# Side-chain changes in a nanobody against an archaeal RelE/ParE toxin

The target was an archaeal type II toxin-antitoxin system RelE/ParE family toxin.

Target sequence: MPYEIIIPEKIQRIIDKKCDNHLKKRLYTKLLKLENAPQSYAKPLRVPLAGIWEIYFEKRWRVLFEINENEKMIIIVGFKHKDEMA

Starting nanobody, numbered sequentially along the chain: QVQLVESGGGLVQAGGSLRLSCAASGRTFSIKAMGWFRQAPGKEREFVAAINWRDGSTYYADSVKGRFTISRDNAKNTVYLQMNSLKPEDTAVYYCAATNLDVEVLFSAELVRYWGQGTQVTVSS

A model of the two together, with the target as the first chain:
């Protein structure tokens, strides 16, 4: 059963601000692929960000998310430029 | 997950009106937008109308602007498509669609995850 993508309002506003329509369509396409096999495309982040996963998007962007296995949800928690990563 | 059930299709004469309904059930709290597509025989599914669940903004295909109106009832998790001034070229199976992503996902059928079973609309001349 595929996971459901959840984009909280705060994250959606960030995406809207940083992405034009072409980039958003490519982002949503990549997120839909994530639904079937999130761990095949992502790597876990280190402590203190344990429990957070990361995928690359268009080389310069990072999409951060949590996985709720019980509810089969992927919750997007960050959309950051690579230079914003600690 | 999300289940969508359409109703209201049927046979109508040109110039007439129909109102389609689509009720959502299941994990409805995650729905960001709902809308309608249609598919005529031998053609691809095409966008008809969408409504953003958050702010109520509406979007229409050029071929239906001024004739069709999408609306919602948040308390019932239901969207409606009021179709006026119907033409034979409006004949199609109409599909309800929903997304957990932004409303613009509903502008392209390939990005839509949740579909209803479809309801037939036939406009006779």
């Amino acid at each position: 059963m595929p996971y459901e993508i959840i984009i909280p309002e705060k994250i959606q506003r960030i995406i809207d601000k940083k992405c034009d329509n072409h980039l958003k369509k490519r982002l949503y396409t990549k997120l839909l692929k994530l639904e079937n096999a999130p761990q095949s495309y992502a790597k876990p982040l280190r402590v203190p960000l344990a429990g957070i996963w990361e995928i690359y998007f268009e080389k310069r962007w990072r999409v951060l998310f949590e996985i709720n296995e019980n509810e089969k949800m992927i919750i997007i928690v960050g959309f950051k430029h690579k230079d914003e990563m600690a | 997950q999300v289940q969508l059930v359409e109703s209201g299709g049927g046979l109508v004469q040109a110039g007439g009106s129909l109102r389609l309904s689509c009720a959502a059930s299941g994990r409805t709290f995650s729905i960001k937008a709902m809308g309608w597509f249609r598919q005529a025989p031998g053609k691809e599914r095409e966008f008809v109308a969408a409504i953003n669940w958050r702010d109520g903004s509406t979007y229409y295909a050029d071929s239906v602007k001024g004739r069709f109106t999408i609306s919602r009832d948040n308390a019932k998790n239901t969207v409606y498509l009021q179709m006026n001034s119907l033409k034979p070229e409006d004949t199609a199976v109409y599909y309800c669609a929903a997304t957990n992503l932004d409303v613009e996902v509903l502008f392209s059928a390939e990005l839509v995850r949740y579909w209803g079973q479809g309801t037939q609309v036939t406009v006779s001349s």

All structures and changes in binding were computed predictions, not measurements.

## CDR3 along the target's strand and helix

In round 1, mutating Asn100 to Leu in CDR3 was predicted to be roughly neutral for binding. Asn100 had only grazed the target's strand residues Glu4, Ile5 and Ile6, whereas leucine rested against Glu4. Binder Ser108 also gained a hydrogen bond to target Lys25. These contacts brought no evident benefit, and the starting design remained the current lead.

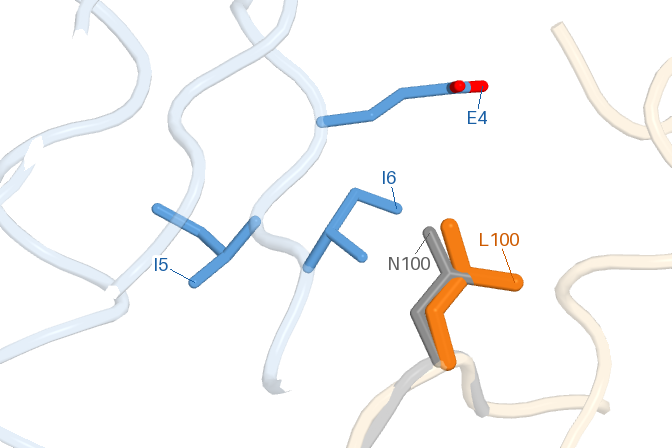
Asn100 to Leu, with the old side chain in gray, the new one in orange and target Glu4, Ile5 and Ile6 in blue. These views use one predicted model apiece and draw its polar contacts as dashes; the description keeps to bonds found in a majority of the models.

In round 2, introducing Leu111 to Pro into CDR3 increased the predicted affinity. Leucine had lain against the target's helical Lys25, Thr29 and Leu32, while proline only brushed Leu32. The gain may have arisen elsewhere: binder Arg54 traded packing against target Glu9 for contact with Gln12 and a salt bridge to Asp16, and binder Tyr114 settled against target Glu4. This variant became the current lead.

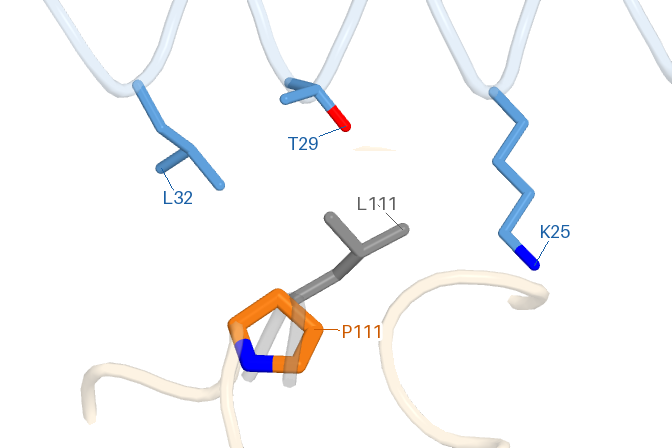
Leu111 to Pro beside target Lys25, Thr29 and Leu32.

Once Glu104 to Asn was made in CDR3 in round 3, the binder was expected to grip more loosely than the current lead. Glutamate had leaned on target Tyr28, but the shorter asparagine made only glancing contact with Asn21. Binder Leu101 also lost contact with target Ile7, suggesting poorer packing across the loop. Glu104 was kept.

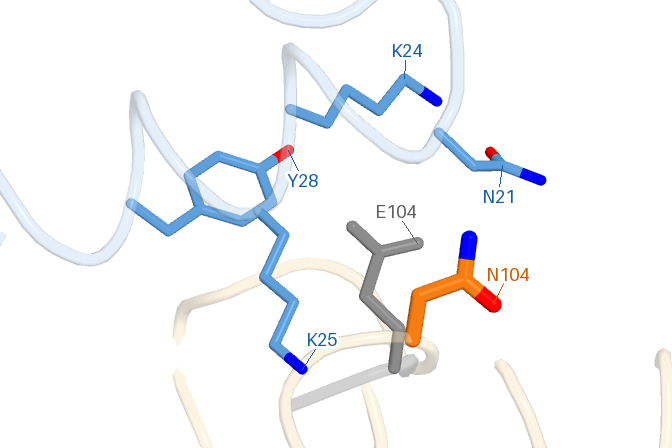
Glu104 to Asn near target Asn21, Lys24, Lys25 and Tyr28.

Versus the current lead, round 4's Leu101 to Ile variant was predicted to be a far weaker binder. This CDR3 leucine had occupied a hydrophobic patch formed by target Ile7, Tyr28 and Leu32. The variant could not be placed reliably on the target, so its contacts were unknown. Isoleucine branches closer to the backbone and may have fitted poorly despite its similar chemistry. Leu101 stayed.

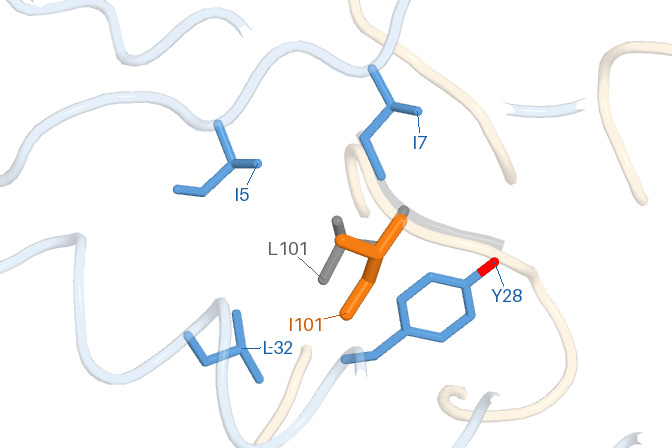
Leu101 to Ile with target Ile5, Ile7, Tyr28 and Leu32.

Engineered into the current lead in round 5, Asn100 to Pro greatly loosened modelled binding. In this lead, asparagine had hydrogen-bonded to the backbone of target Ile5; proline instead sat against Glu4. Binder Glu104 also lost contact with target Tyr28. The rigid proline ring may have distorted CDR3, and the mutation was dropped.

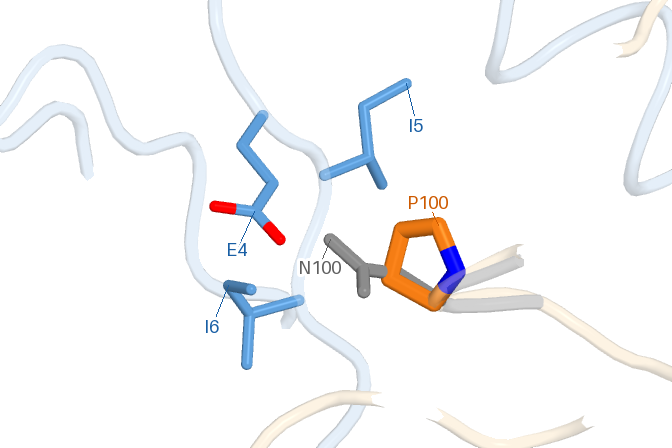
Asn100 to Pro beside target Glu4, Ile5 and Ile6.

In round 6, Asn100 to Lys together with Arg113 to Lys, both in CDR3, was predicted to make a much looser binder. The mutations removed the asparagine bonded to target Ile5 and the arginine salt-bridged to target Glu35. No dependable model of the complex emerged, and neither mutation could be blamed individually. Both were discarded.

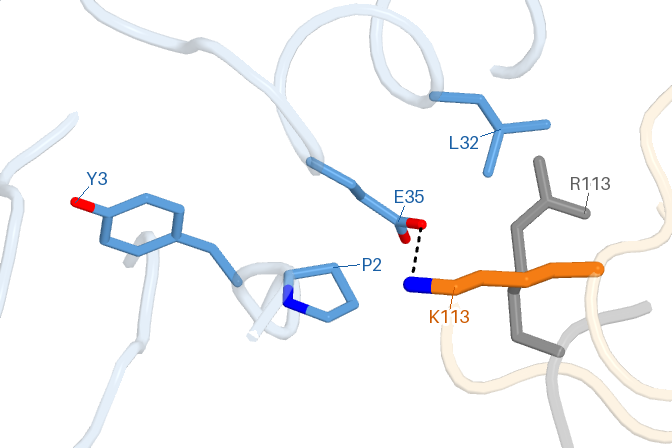
Arg113 to Lys near target Pro2, Tyr3, Leu32 and Glu35.

## CDR1 and CDR3 around the hydrophobic surface

Applied in round 7, Ser30 to Trp in CDR1 was predicted to benefit binding. Both residues contacted target Ile6, but the broad indole ring plausibly covered more of this hydrophobic strand residue. The gain came even though binder Asn100 lost its hydrogen bond to target Ile5 and binder Arg54 left target Gln12. Trp30 joined Pro111 in the current lead.

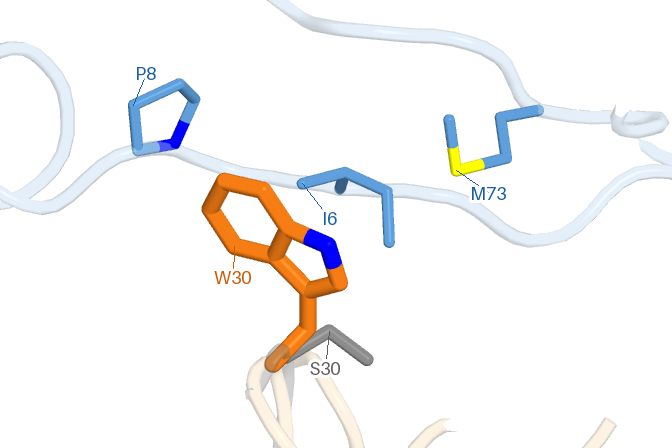
Ser30 to Trp beside target Ile6, Pro8 and Met73.

In round 8, introducing Asn100 to Met with Pro111 to Leu sharply decreased the computed affinity. Methionine lay against target Glu4, which asparagine had only skimmed, and leucine recovered its contacts with target Lys25, Thr29 and Leu32. However, binder Lys32 lost a hydrogen bond to target Gln12, and binder Arg54 lost its salt bridge to Asp16. These polar losses may have outweighed the added packing. Neither mutation was kept.

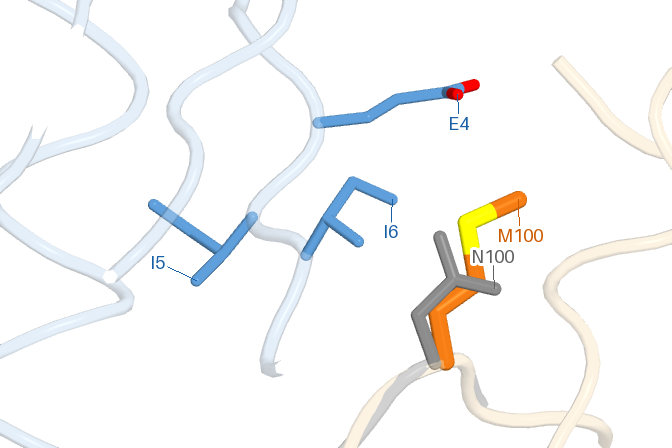
Asn100 to Met with target Glu4, Ile5 and Ile6.

With Leu101 to Phe and Pro111 to Leu made in round 9, the binder was expected to hold the target less tightly than the current lead. Phenylalanine kept the contacts with target Ile5, Ile7, Tyr28 and Leu32 and also reached Leu31, while Leu111 returned to the helix. Yet binder Asp102 lost its bonds to target Lys24 and Tyr28, and binder Arg54 lost Asp16. The larger ring may have displaced its neighbour, though it was never tested alone. The pair was set aside.

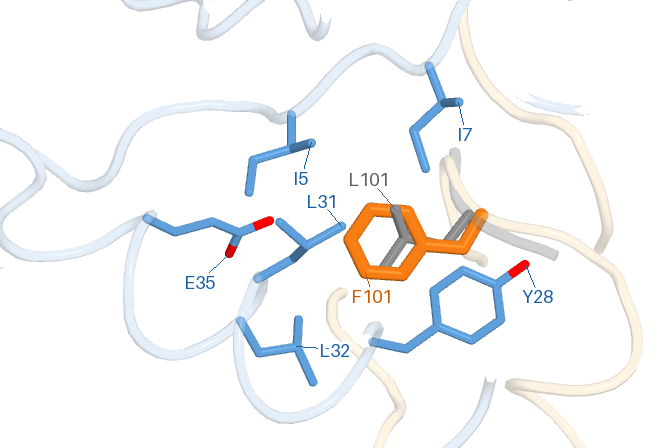
Leu101 to Phe among target Ile5, Ile7, Tyr28, Leu31 and Leu32.

Against the current lead, round 10's variant, Leu101 to Tyr with Ser108 to Gln, was modelled as much the weaker binder. Leu101 had filled the hydrophobic patch, whereas Ser108, also in CDR3, had scarcely reached target Lys25. No trustworthy bound arrangement was found. Burying a bulky ring with a hydroxyl group could have been costly, but glutamine may also have contributed. The lead was unchanged.

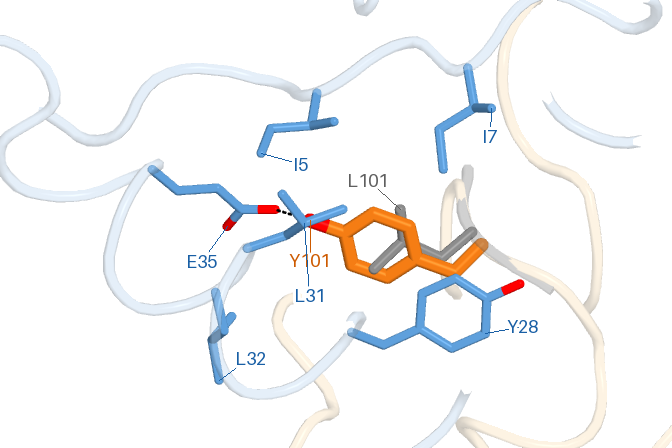
Leu101 to Tyr among target Ile5, Ile7, Tyr28 and Leu32.

Built into the current lead by itself in round 11, Asn100 to Met greatly weakened predicted binding. Methionine again replaced light contact along the target strand with packing against Glu4, and binder Arg27 lost contact with target Met73. These small shifts did not explain so large a drop. The mutation was rejected, and it appeared sufficient to account for the loss in round 8.

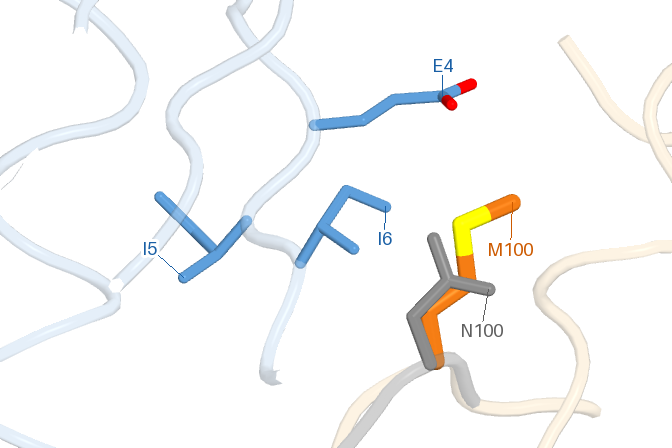
Asn100 to Met beside target Glu4, Ile5 and Ile6.

## The target's acidic residues

In round 12, Arg113 to Met was expected to make the nanobody a far looser binder. Arginine had rested against target Leu32 and Glu35, forming a salt bridge with the latter. Methionine touched target Glu4, Ile5 and Leu32 instead, while binder Leu101 lost Ile5. Nonpolar contact apparently could not replace the charge pair, so Arg113 was retained.

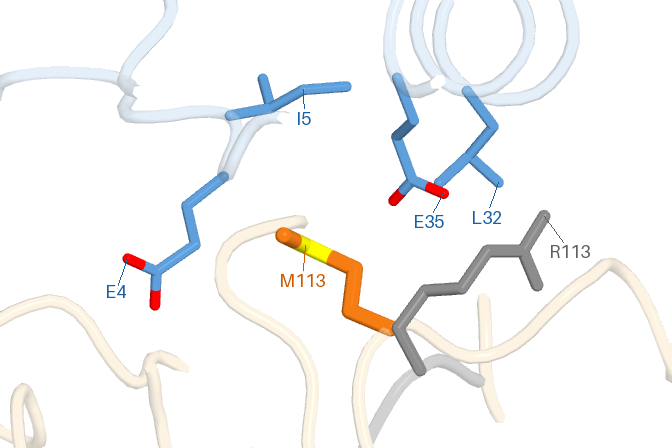
Arg113 to Met near target Glu4, Ile5, Leu32 and Glu35.

Applied to CDR2 in round 13, Arg54 to Met was predicted to be detrimental. Arginine had formed salt bridges with Glu9 and Asp16 on a target helix, whereas methionine found no lasting contact. This acidic surface seemed to call for a long, positively charged side chain, and Arg54 stayed.

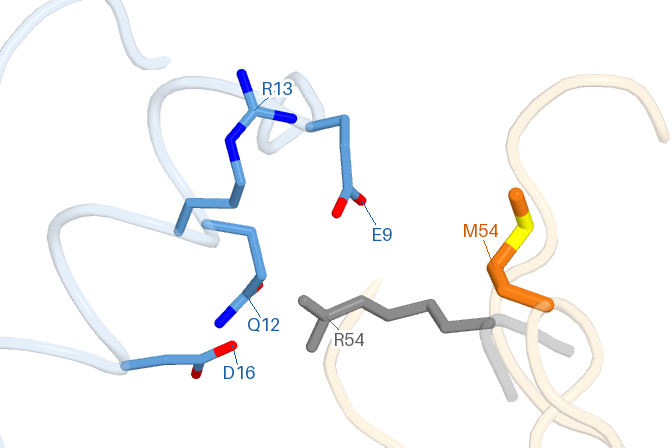
Arg54 to Met with target Glu9, Gln12, Arg13 and Asp16.

In round 14, introducing Asn100 to Met and Tyr114 to His into CDR3 raised the predicted affinity. Methionine pressed against target Glu4, while histidine kept tyrosine's hydrogen bond to Glu4 without its packing. Binder Arg27 lost its salt bridge to that glutamate, and binder Lys32 its hydrogen bond to target Gln12. Because Met100 alone had been strongly unfavorable, His114 made the difference in this pairing, perhaps because its smaller ring left room for methionine. Both entered the current lead.

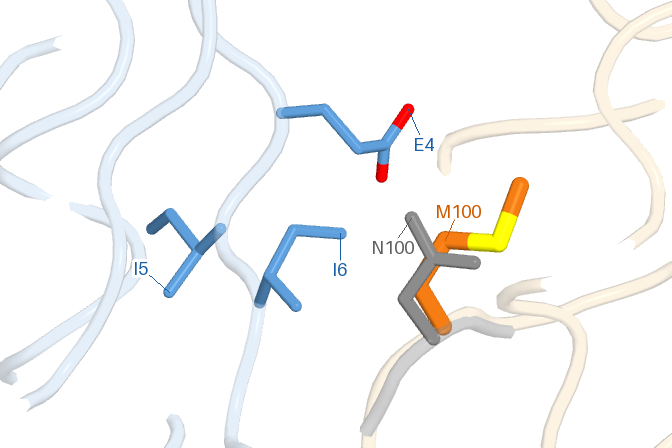
Asn100 to Met near target Glu4, Ile5 and Ile6.

## Loop contacts across the strand and helices

Once Lys32 to Gly in CDR1 and Ala109 to Pro in CDR3 were made in round 15, the modelled grip was looser than that of the current lead. Glycine lost lysine's hydrogen bond to the backbone of target Ile7, and binder Arg54 lost its salt bridge to target Glu9. Neither residue at position 109 engaged the target consistently. Removing the lysine was a plausible but unisolated cause, and the pair was dropped.

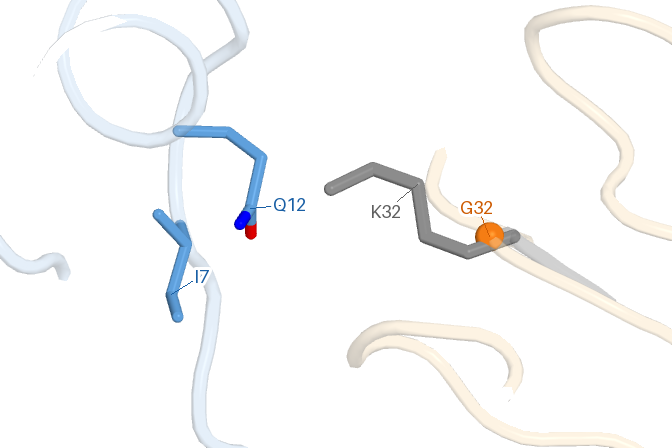
Lys32 to Gly beside target Ile7 and Gln12.

Versus the current lead, round 16's variant, Ala109 to Pro with Pro111 to Leu, was predicted to be the stronger binder. Position 109 still made no persistent contact, but leucine replaced proline's slight touch on target Leu32 with packing across Lys25, Thr29 and Leu32. Binder Ser108 gained a hydrogen bond to target Lys25, and binder Glu104 and Arg54 reached target Asn21 and Gln12, respectively. Proline at 109 may have stiffened the loop while leaving position 111 free to meet the helix. Both mutations were carried forward.

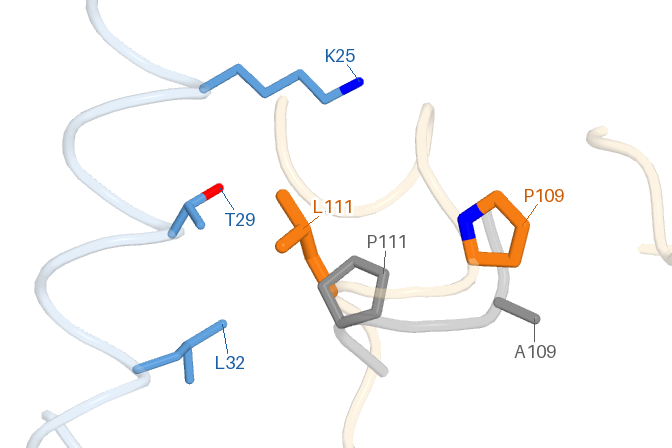
Pro111 to Leu and Ala109 to Pro with target Lys25, Thr29 and Leu32.

Engineered into this lead in round 17, Met100 to Arg greatly loosened computed binding. Arginine kept the packing against target Glu4 and added a salt bridge. However, binder His114 lost its hydrogen bond to Glu4, and binder Arg27 lost its bond to the backbone of target Glu71. The new charge may have disrupted an already crowded site. Met100 was kept.

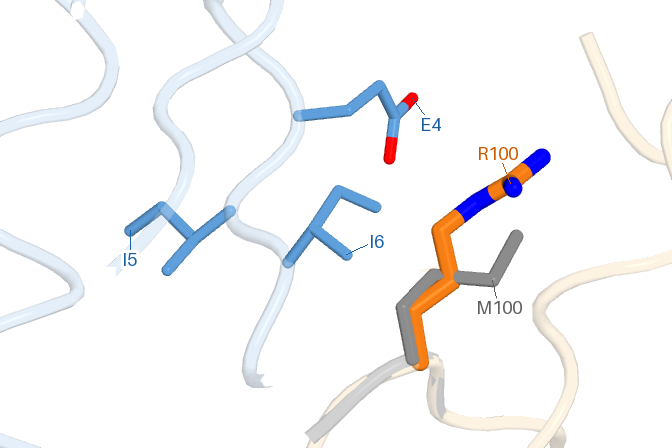
Met100 to Arg beside target Glu4, Ile5 and Ile6.

In round 18, Arg54 to Ser in CDR2 with Asp102 to Trp in CDR3 was predicted to give a looser binder. Serine abandoned the salt bridges to target Glu9 and Asp16. Tryptophan lay against target Gln12, giving up aspartate's salt bridge to Lys24 and hydrogen bond to Tyr28. Binder Glu104 took over the bridge to Lys24, perhaps compensating in part, but came close to the similarly charged target Asp16. Neither mutation was adopted.

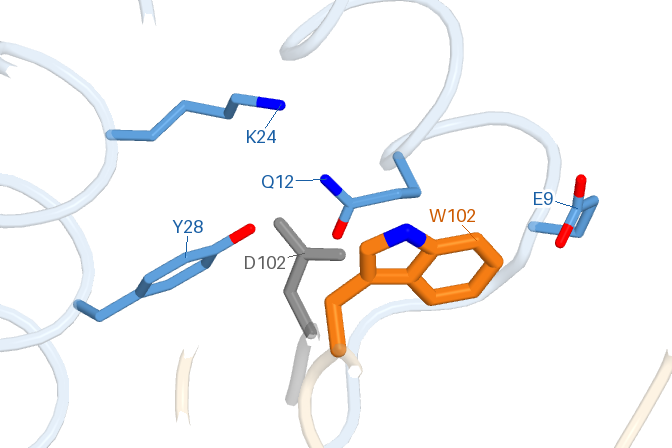
Asp102 to Trp near target Glu9, Gln12, Lys24 and Tyr28.

Applied alone in round 19, Asp102 to Phe was predicted to be highly detrimental. Phenylalanine contacted target Gln12 and Tyr28 but could not reproduce the polar bonds to Lys24 and Tyr28. Binder Glu104 also lost contact with target Asn21 and Tyr28. Aspartate's bonds seemed to be worth more than any repulsion from nearby target Asp16, and Asp102 stayed.

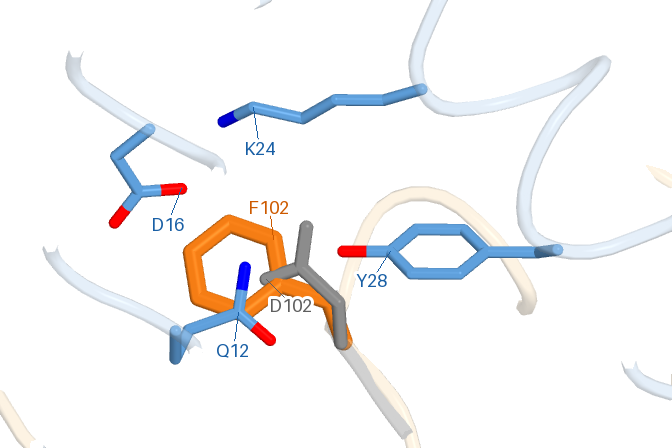
Asp102 to Phe near target Gln12, Asp16, Lys24 and Tyr28.

## The interface as a whole

The best design came from round 16 and differed from the start by Ser30 to Trp, Asn100 to Met, Ala109 to Pro and Tyr114 to His. It was predicted to bind far better than the starting nanobody, with a confidently modelled interface.

Final sequence: QVQLVESGGGLVQAGGSLRLSCAASGRTFWIKAMGWFRQAPGKEREFVAAINWRDGSTYYADSVKGRFTISRDNAKNTVYLQMNSLKPEDTAVYYCAATMLDVEVLFSPELVRHWGQGTQVTVSS

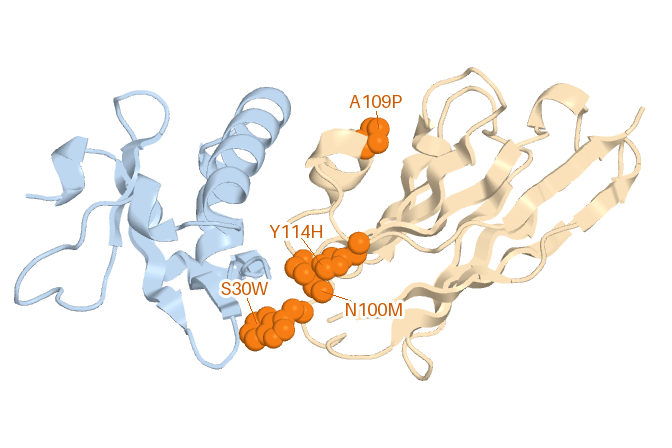
The final complex, with the target in pale blue, the binder in pale orange and side chains that differ from the start as orange spheres.

The predictions favored a hydrophobic centre surrounded by complementary charges. Binder position 101 was best served by leucine, set against target Ile5, Ile7 and Leu32, with binder Glu104 and Val105 against target Tyr28 and a large aromatic residue at position 30 over target Ile6. Around these, the binder's Arg54 paired with target Glu9 and Asp16, its Arg113 with Glu35 and its Arg27 with Glu71. Acidic residues at binder positions 102 and 110 met target Lys24 and Lys25.

Other preferences depended on context. Met100 was favored only alongside His114, the two sharing target Glu4. Proline beat leucine at binder position 111 in the starting design, but leucine was later favored as a pair with Pro109.

The predictions argued against isoleucine at binder position 101 and, less directly, aromatic rings there. They also disfavored proline or arginine at 100, asparagine at 104, and hydrophobic replacements for Arg54, Asp102 or Arg113. Extra nonpolar contact was not predicted to repay the loss of those three residues' salt bridges.